Side-chain preferences of a minibinder against endodeoxyribonuclease RusA

The binder covers an exposed strand of endodeoxyribonuclease RusA, together with the helices and loops beside it. This surface offers backbone groups for strand pairing and a hydrophobic patch bordered by charged residues.

Target sequence: MDRMVIHGQCPSKSNSYHVVTLHGHGSLAKRKVLKEYERAFFIQCPLRDRMIQGYFEMHIDVYFTSQSHDLDNTLKIVLDCLQACRVIKNDNRCVKIVARKFIDKADPRIELELREEGV

Starting binder, 73 residues: RRFRIRMRLRLRRRGRIVTATWTFTLLDDNGNPAQGDLNSTLTIILEFPSYRQYLRERRGIEGPGRSLIRKMQ

Predicted structure:
């Protein structure tokens, strides 16, 4: 069973990163809200160290607090978190993403299922 | 390594619900799917509660979707 629920609202792209100038170069730094989401993801993740190595599909329902939030950054951050939590070995094996957007003001969250490509 | 990306979009409507399917394919210099992995493609299927929500989000998927497939290779 490779299904889980992670509570919290994934931050938007604009709230996840900001540009910093170091030695004349622009670079991206994570904002505090993104670091906090990633930590909460790690703490809540029941599938840590499952280390799925093969090809997989990600099926995800995302519950936002309002319709003003978009799916795009959420998909990227969730895949990064899955890899950082060692649920998957490498996100380069993701061949399909199926996502649905919902509104739940009381309980922003993701409900996520990983389906391994069968042998 | 640097690849060209082909994107295809297909829309399906069922009542108010809009399902958008993006297929991103990494192409080599000859225009063929890049070799090395079983799939040189990424499929993203999003279901939106309305056409307005699809229009709001479509640009947000098309640009970063290209970046996502590069990251996954």
């Amino acid at each position: 069973m490779d299904r889980m629920v992670i509570h919290g609202q994934c931050p938007s792209k604009s709230n996840s990163y900001h540009v910093v100038t170091l030695h004349g170069h622009g670079s991206l730094a994570k904002r505090k809200v993104l670091k906090e989401y990633e930590r909460a993801f790690f703490i809540q993740c029941p599938l840590r160290d499952r280390m799925i190595q093969g090809y997989f599909e990600m099926h995800i329902d995302v519950y936002f607090t309002s319709q003003s939030h978009d799916l795009d950054n959420t998909l990227k951050i969730v895949l990064d978190c899955l890899q950082a939590c060692r649920v998957i070995k490498n996100d380069n094996r993701c061949v399909k993403i199926v996502a649905r957007k919902f509104i739940d003001k009381a309980d922003p969250r993701i409900e996520l299922e990983l389906r391994e490509e069968g042998v | 390594r640097r690849f060209r990306i082909r994107m295809r979009l297909r829309l399906r409507r069922r009542g108010r619900i809009v399902t958008a399917t993006w297929t991103f394919t990494l192409l080599d210099d000859n225009g063929n799917p890049a070799q090395g992995d079983l799939n040189s493609t990424l499929t993203i299927i999003l279901e939106f509660p309305s056409y307005r929500q699809y229009l709001r989000e479509r640009r947000g998927i098309e640009g970063p979707g290209r970046s996502l497939i590069r990251k996954m290779q």

At the start, the binder's third strand pairs through T43, I45 and E47 with the backbone of target V95, I97 and A99. The binder's helix runs from target S68 and D70 at one end to target D91 and N92 at the other, and a binder loop rests against target Y55.

All structures and outcomes here are computed predictions about the interface, with nothing measured. Each round applies one or more mutations to the incumbent, the best design so far, and is judged against it.

1. L38A with E57D makes predicted binding weaker. In the binder's helix, E57 forms a salt bridge with target K101 and a hydrogen bond to the backbone of target L71, whereas the shorter aspartate holds no steady contact. Loop residue 38 moves from target Y55 to N92, and binder E47, Q53 and R56 lose hydrogen bonds. Lost reach at 57 is a plausible cause, though the mutations are not separated. Neither is kept.

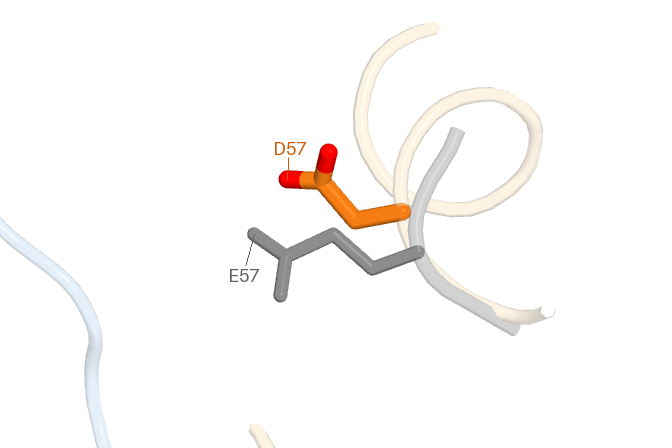
E57D, with the old binder laid onto the new pose, the old side chain gray and the new one orange; target residues, blue in close-ups, are too distant to be drawn here. These views use one predicted model apiece and draw its polar contacts as dashes; the discussion ignores those that don't recur across predictions.

2. L42E with R56K sends computed binding sharply down. In the incumbent, strand residue L42 lies against target V95, and helix residue R56 bonds with target D70 and the S68 backbone. The variant cannot be placed reliably, so its contacts are unknown. A carboxylate beside valine could be costly, as could losing arginine's branched hydrogen-bonding group. The starting design stays.

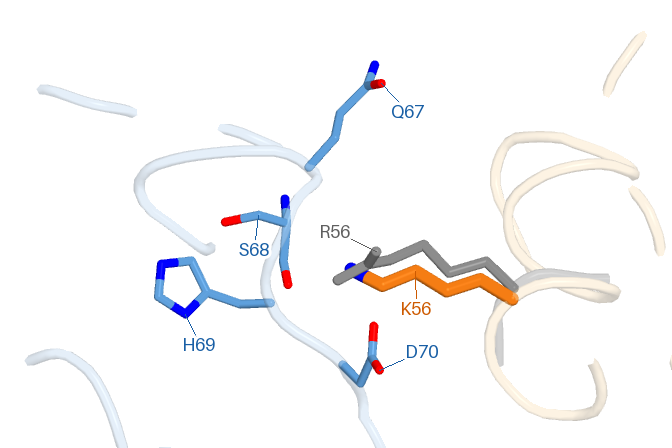
R56K, with the variant laid onto the earlier design's pose, beside target Q67, S68, H69 and D70.

3. L46V is expected to enhance affinity. This strand leucine sits against target L71 and A99, which the smaller valine only grazes, while binder L68 gains contact with target D91. Valine's preference for strands may steady the paired segment, or its size may let the helix settle differently. L46V is carried forward.

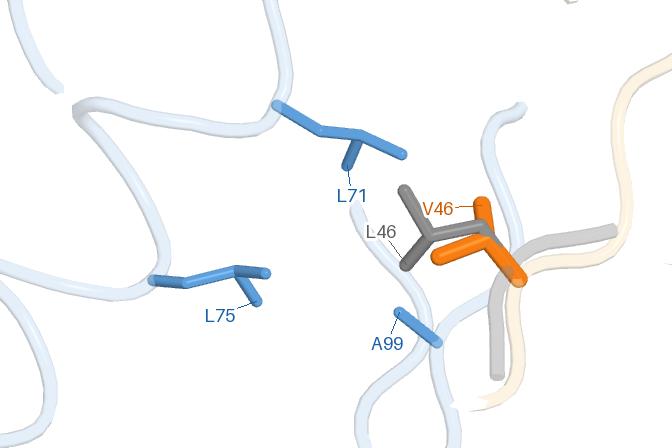
L46V with target L71, L75 and A99.

4. K71N leaves predicted binding about the same. Near the end of the binder's helix, a salt bridge to target D91 gives way to a glancing contact with N92, and binder L68 also loses its contact with D91. The salt bridge apparently contributes little on balance. The incumbent retains K71.

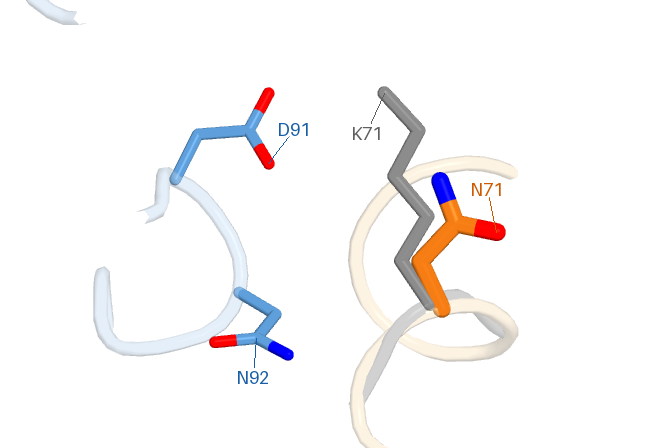
K71N beside target D91 and N92.

5. P49D has no appreciable effect on computed binding. Neither residue at this binder loop position holds a lasting contact with the target. Elsewhere, binder I61 gains contact with target L71, binder K71 approaches the like charge of target K76, and binder Q53 loses its hydrogen bond to target K101. These shifts may be minor or may cancel, and the mutation is not adopted.

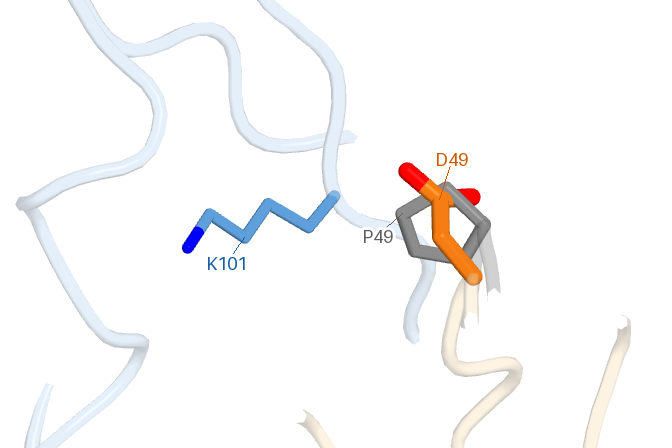
P49D with target K101.

6. With I45V and Q53K, the modelled interface deteriorates greatly. Valine preserves the strand's backbone pairing and its contact with target V98. In the helix, lysine gives up glutamine's hydrogen bond to target K101 and merely brushes S68, while binder E57 loses its bond to the target L71 backbone. A positive charge near K101 is a reasonable suspect, but this pair cannot establish that. Both are dropped.

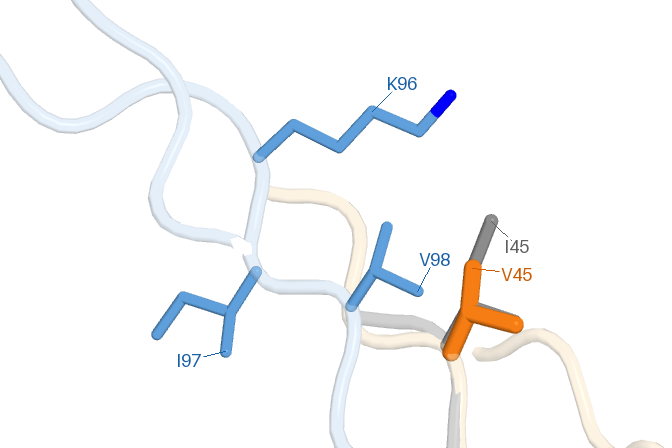
I45V against target K96, I97 and V98.

7. F48I with Q53S is computed to be highly unfavorable. Strand residue F48 has no persistent target contact in the incumbent, while Q53 hydrogen bonds to target K101. No dependable pose emerges for the variant. Serine may be too short to reach the target, or the phenylalanine may support the binder's own fold. The incumbent stands.

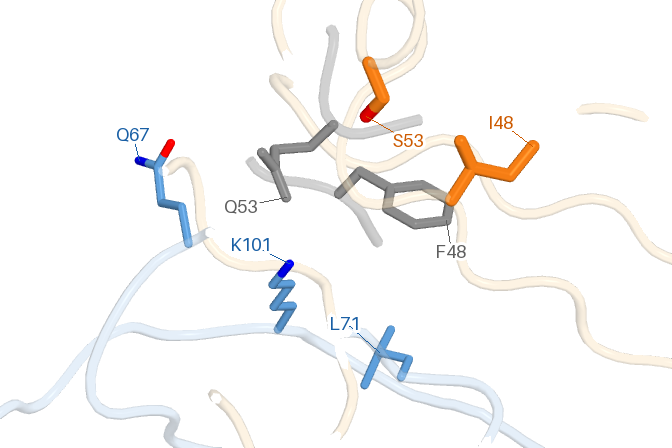
Q53S and F48I, with the variant laid onto the earlier design's pose, near target Q67, L71 and K101.

8. After L38E, computed binding holds level. The loop leucine only skims target Y55, N92 and R93, and glutamate is similarly loose against V95. Binder D37 and N39 lose backbone hydrogen bonds to target Y55, although N39 gains a different bond to it. The loop seems able to rearrange at little cost, and L38 remains.

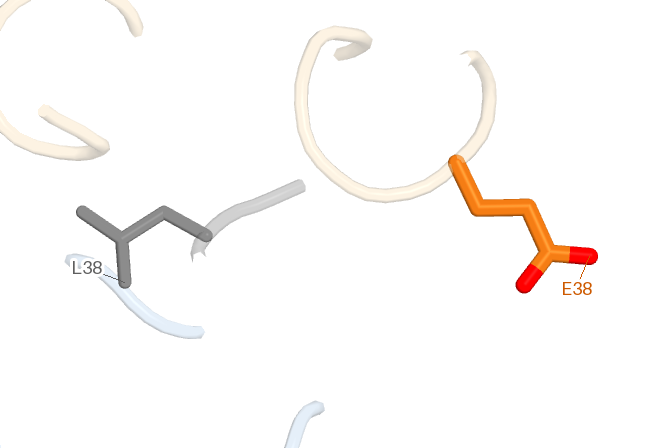
L38E, with the old binder laid onto the new pose and no target residue near enough to draw.

9. R56F is expected to reduce affinity. Phenylalanine still touches target S68, but it cannot reproduce arginine's hydrogen bond to that backbone or its salt bridge with target D70. Removing the like-charge approach to target K101 does not appear to compensate. This polar target loop probably suits a hydrogen-bond donor better than a nonpolar ring, and R56 is retained.

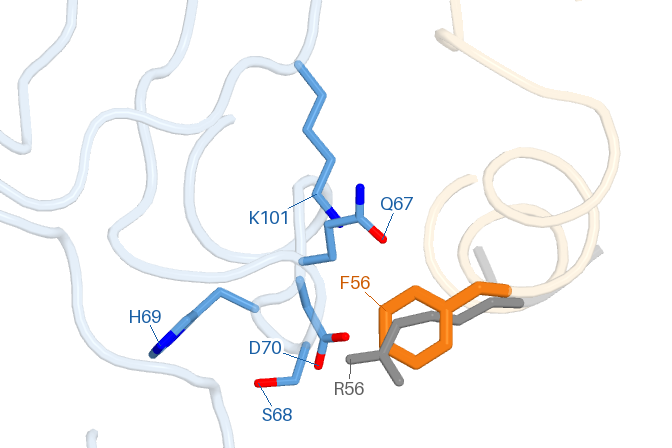
R56F among target Q67, S68, H69, D70 and K101.

10. E47D makes predicted binding far weaker. Binder E47 pairs with the backbone of target A99 and lays its side chain along R100, whereas the variant's placement is uncertain. Since the charge is unchanged, the likelier explanations are aspartate's shorter reach and its poor fit to strand geometry. The mutation is discarded.

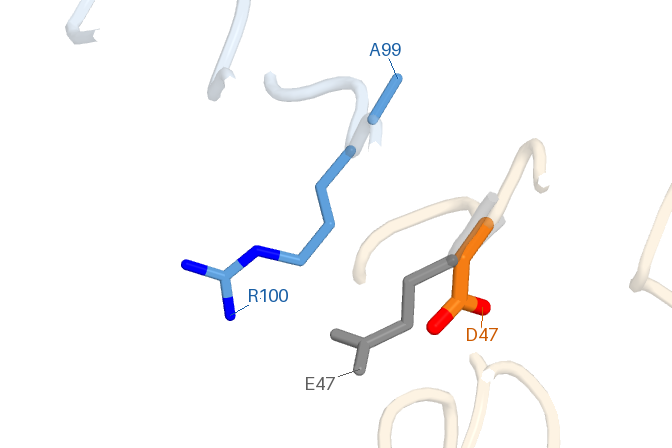
E47D beside target A99 and R100.

11. I44F with E47K drives computed binding steeply down. The binder adopts a different pose, in which strand residue 44 moves from target I97 to V98. Residue 47 leaves target A99 and R100 to bond with the backbone of N92, C94 and V95. The original strand pairing is thus disrupted, though either mutation or their combination could be responsible. Neither goes forward.

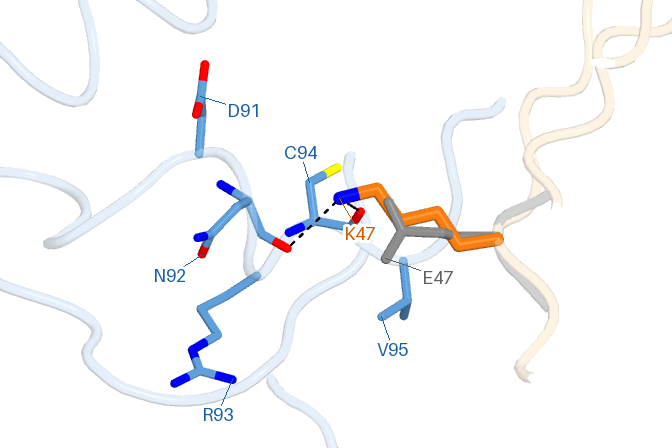
E47K, with the old binder laid onto the new pose, near target D91, N92, R93, C94 and V95.

12. With N39P and M72R, the modelled interface improves greatly. At the helix end, methionine simply rests on target N92, while arginine hydrogen bonds to the backbone of N92 and C94 and touches V95. Its long side chain and multiple donors suit exposed carbonyls. In the loop, proline gives up a backbone hydrogen bond to target Y55 but stays against that residue, and may stiffen the loop. Binder L38 also gains contact with Y55. The credit cannot be divided, and both mutations enter the incumbent.

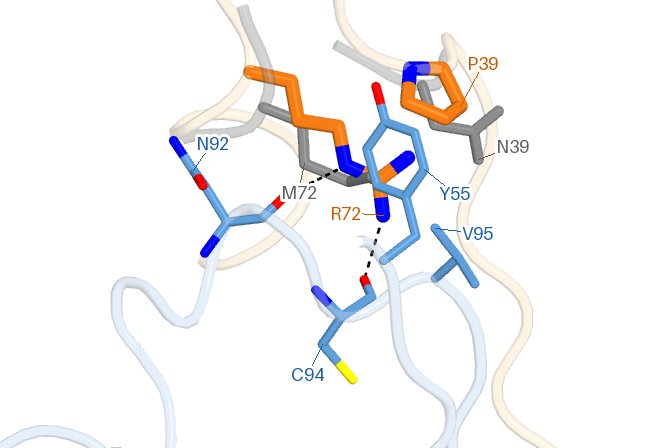
M72R and N39P with target Y55, N92, C94 and V95.

13. I45T is computed to be roughly neutral. Threonine loses isoleucine's contact with target V98 but maintains the backbone hydrogen bonds to I97 and A99. Both side chains are beta-branched and suit strands, which suggests that pairing matters more here than hydrophobic coverage. I45 stays.

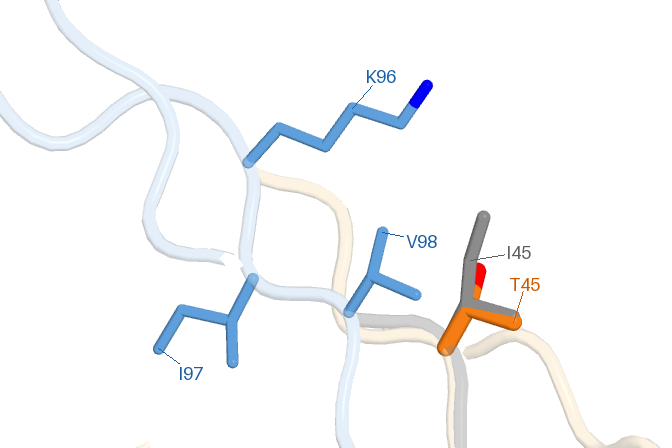
I45T against target K96, I97 and V98.

14. E57Y leaves expected affinity essentially unchanged. Glutamate's salt bridge to target K101 and bond to the L71 backbone disappear, as does its like-charge approach to D70. Tyrosine instead bonds to the backbone of target Q67 and S68 and lies against H69 and D70, while binder R56 loses its hold on S68. One polar network seems to substitute for another. The incumbent keeps E57.

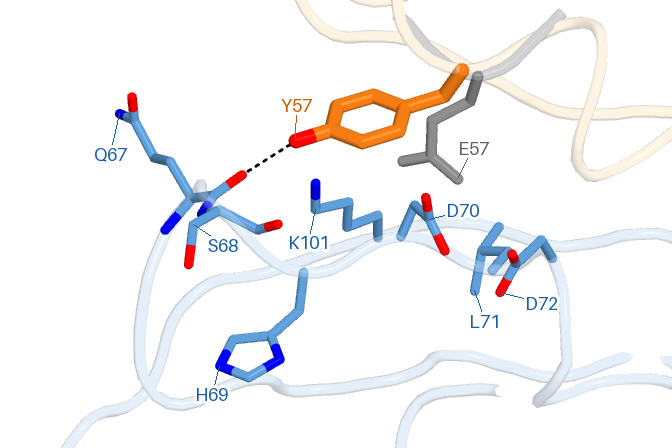
E57Y with target Q67 through D72 and K101.

15. L42Y lowers computed binding. The larger ring extends this strand position's contact from target V95 to C94 and I97 as well. However, binder I44 loses target I97, and helix residues I61 and P64 lose target D72. The added bulk may displace its neighbors, so that a local gain comes at a wider cost. L42 is retained.

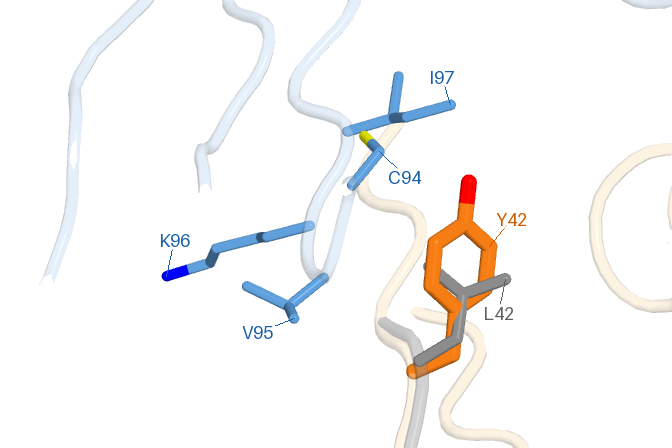
L42Y beside target C94, V95, K96 and I97.

16. With P64L, predicted binding is stronger. Proline, within the binder's helix, touches only target D72, whereas leucine also reaches L75 and K76 on the target helix. It plausibly helps by covering nonpolar surface and by restoring the backbone NH that proline lacks. Binder L68 and K71 lose packing against target D91, while binder P39 and L42 gain contacts around target R93 to V95. P64L joins the incumbent.

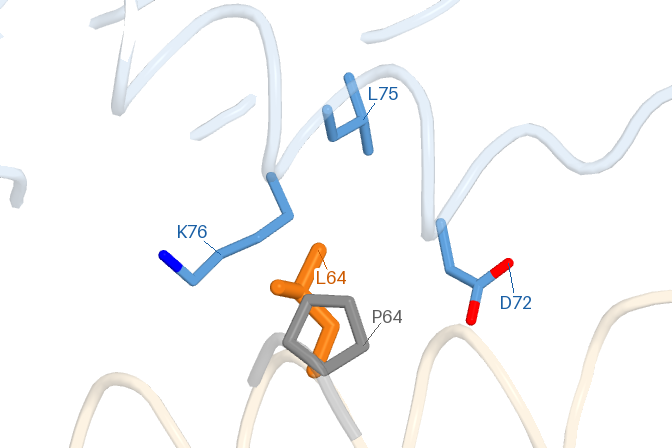
P64L facing target D72, L75 and K76.

17. E47K with R52K makes little difference to the modelled interface. Lysine at 47 preserves the backbone pairing with target A99 and the contact with R100, though not the backbone bond to K101. Helix residue 52 engages the target in neither form. Length may therefore matter more than charge at 47. This also casts suspicion on I44F in round 11, although the background differs. The pair is not adopted.

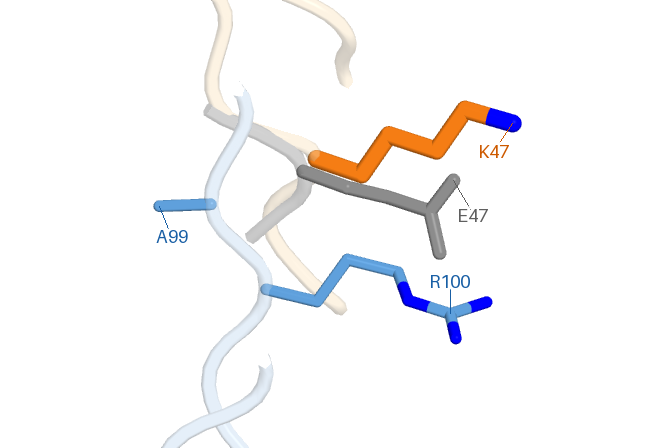
E47K beside target A99 and R100.

18. Q53H keeps computed binding about where it is. This helix position exchanges a hydrogen bond to target K101 for one to Q67, and binder V46 loses contact with target A99. As in round 5, that bond to K101 looks dispensable, so its loss alone is unlikely to explain rounds 6 and 7. Q53 remains.

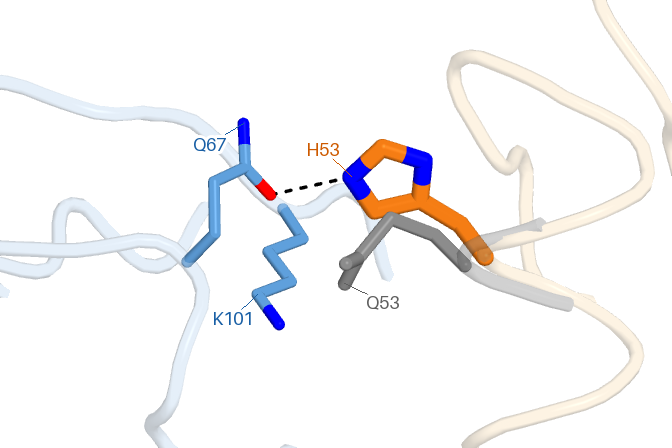
Q53H with target Q67 and K101.

19. R52N produces no clear change in predicted affinity. Neither arginine nor asparagine makes a stable target contact from this helix position, consistent with a site outside the working interface. The incumbent is unchanged.

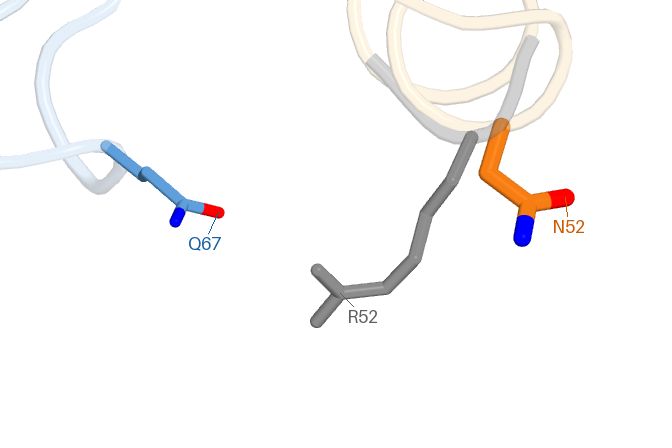
R52N with target Q67.

The best design overall is the incumbent from round 16, carrying L46V, N39P, M72R and P64L. Its predicted binding is far stronger than that of the start, and its interface is modelled with confidence.

Final sequence: RRFRIRMRLRLRRRGRIVTATWTFTLLDDNGNPAQGDLPSTLTIIVEFPSYRQYLRERRGIEGLGRSLIRKRQ

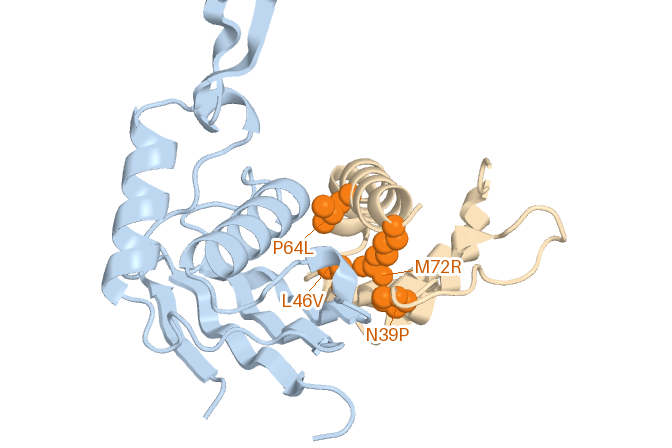
The whole final complex, with the target pale blue, the binder pale orange and side chains that differ from the start as orange spheres.

The predictions favor a binder that pairs its strand, through positions 43, 45 and 47, with the target backbone from V95 to K101. Moderately sized aliphatic side chains suit the positions alongside: leucine at 42 against target V95, isoleucine at 44 against I97, and valine at 46 against L71 and A99. Binder position 45 accepts isoleucine or threonine, and 47 appears to need a long side chain along target R100, with either charge tolerated.

On the binder's helix, the predictions favor leucine at 64 against target L75 and K76, and arginine at 56 by the target's S68 loop. Positions 53 and 57 accept some alternative hydrogen-bonding residues that still reach the target. Arginine at 72, bonding to the backbone of target N92 and C94, is favored together with proline at loop position 39. Binder positions 38, 49, 52 and 71 tolerate the single substitutions tried.

The changes to avoid in the binder, on these predictions, are aspartate at 47, tyrosine at 42, phenylalanine at 56 and a return to proline at 64. L38A with E57D, L42E with R56K, I45V with Q53K, F48I with Q53S, and I44F with E47K are computed to be unfavorable as pairs, with no single member shown to be the cause.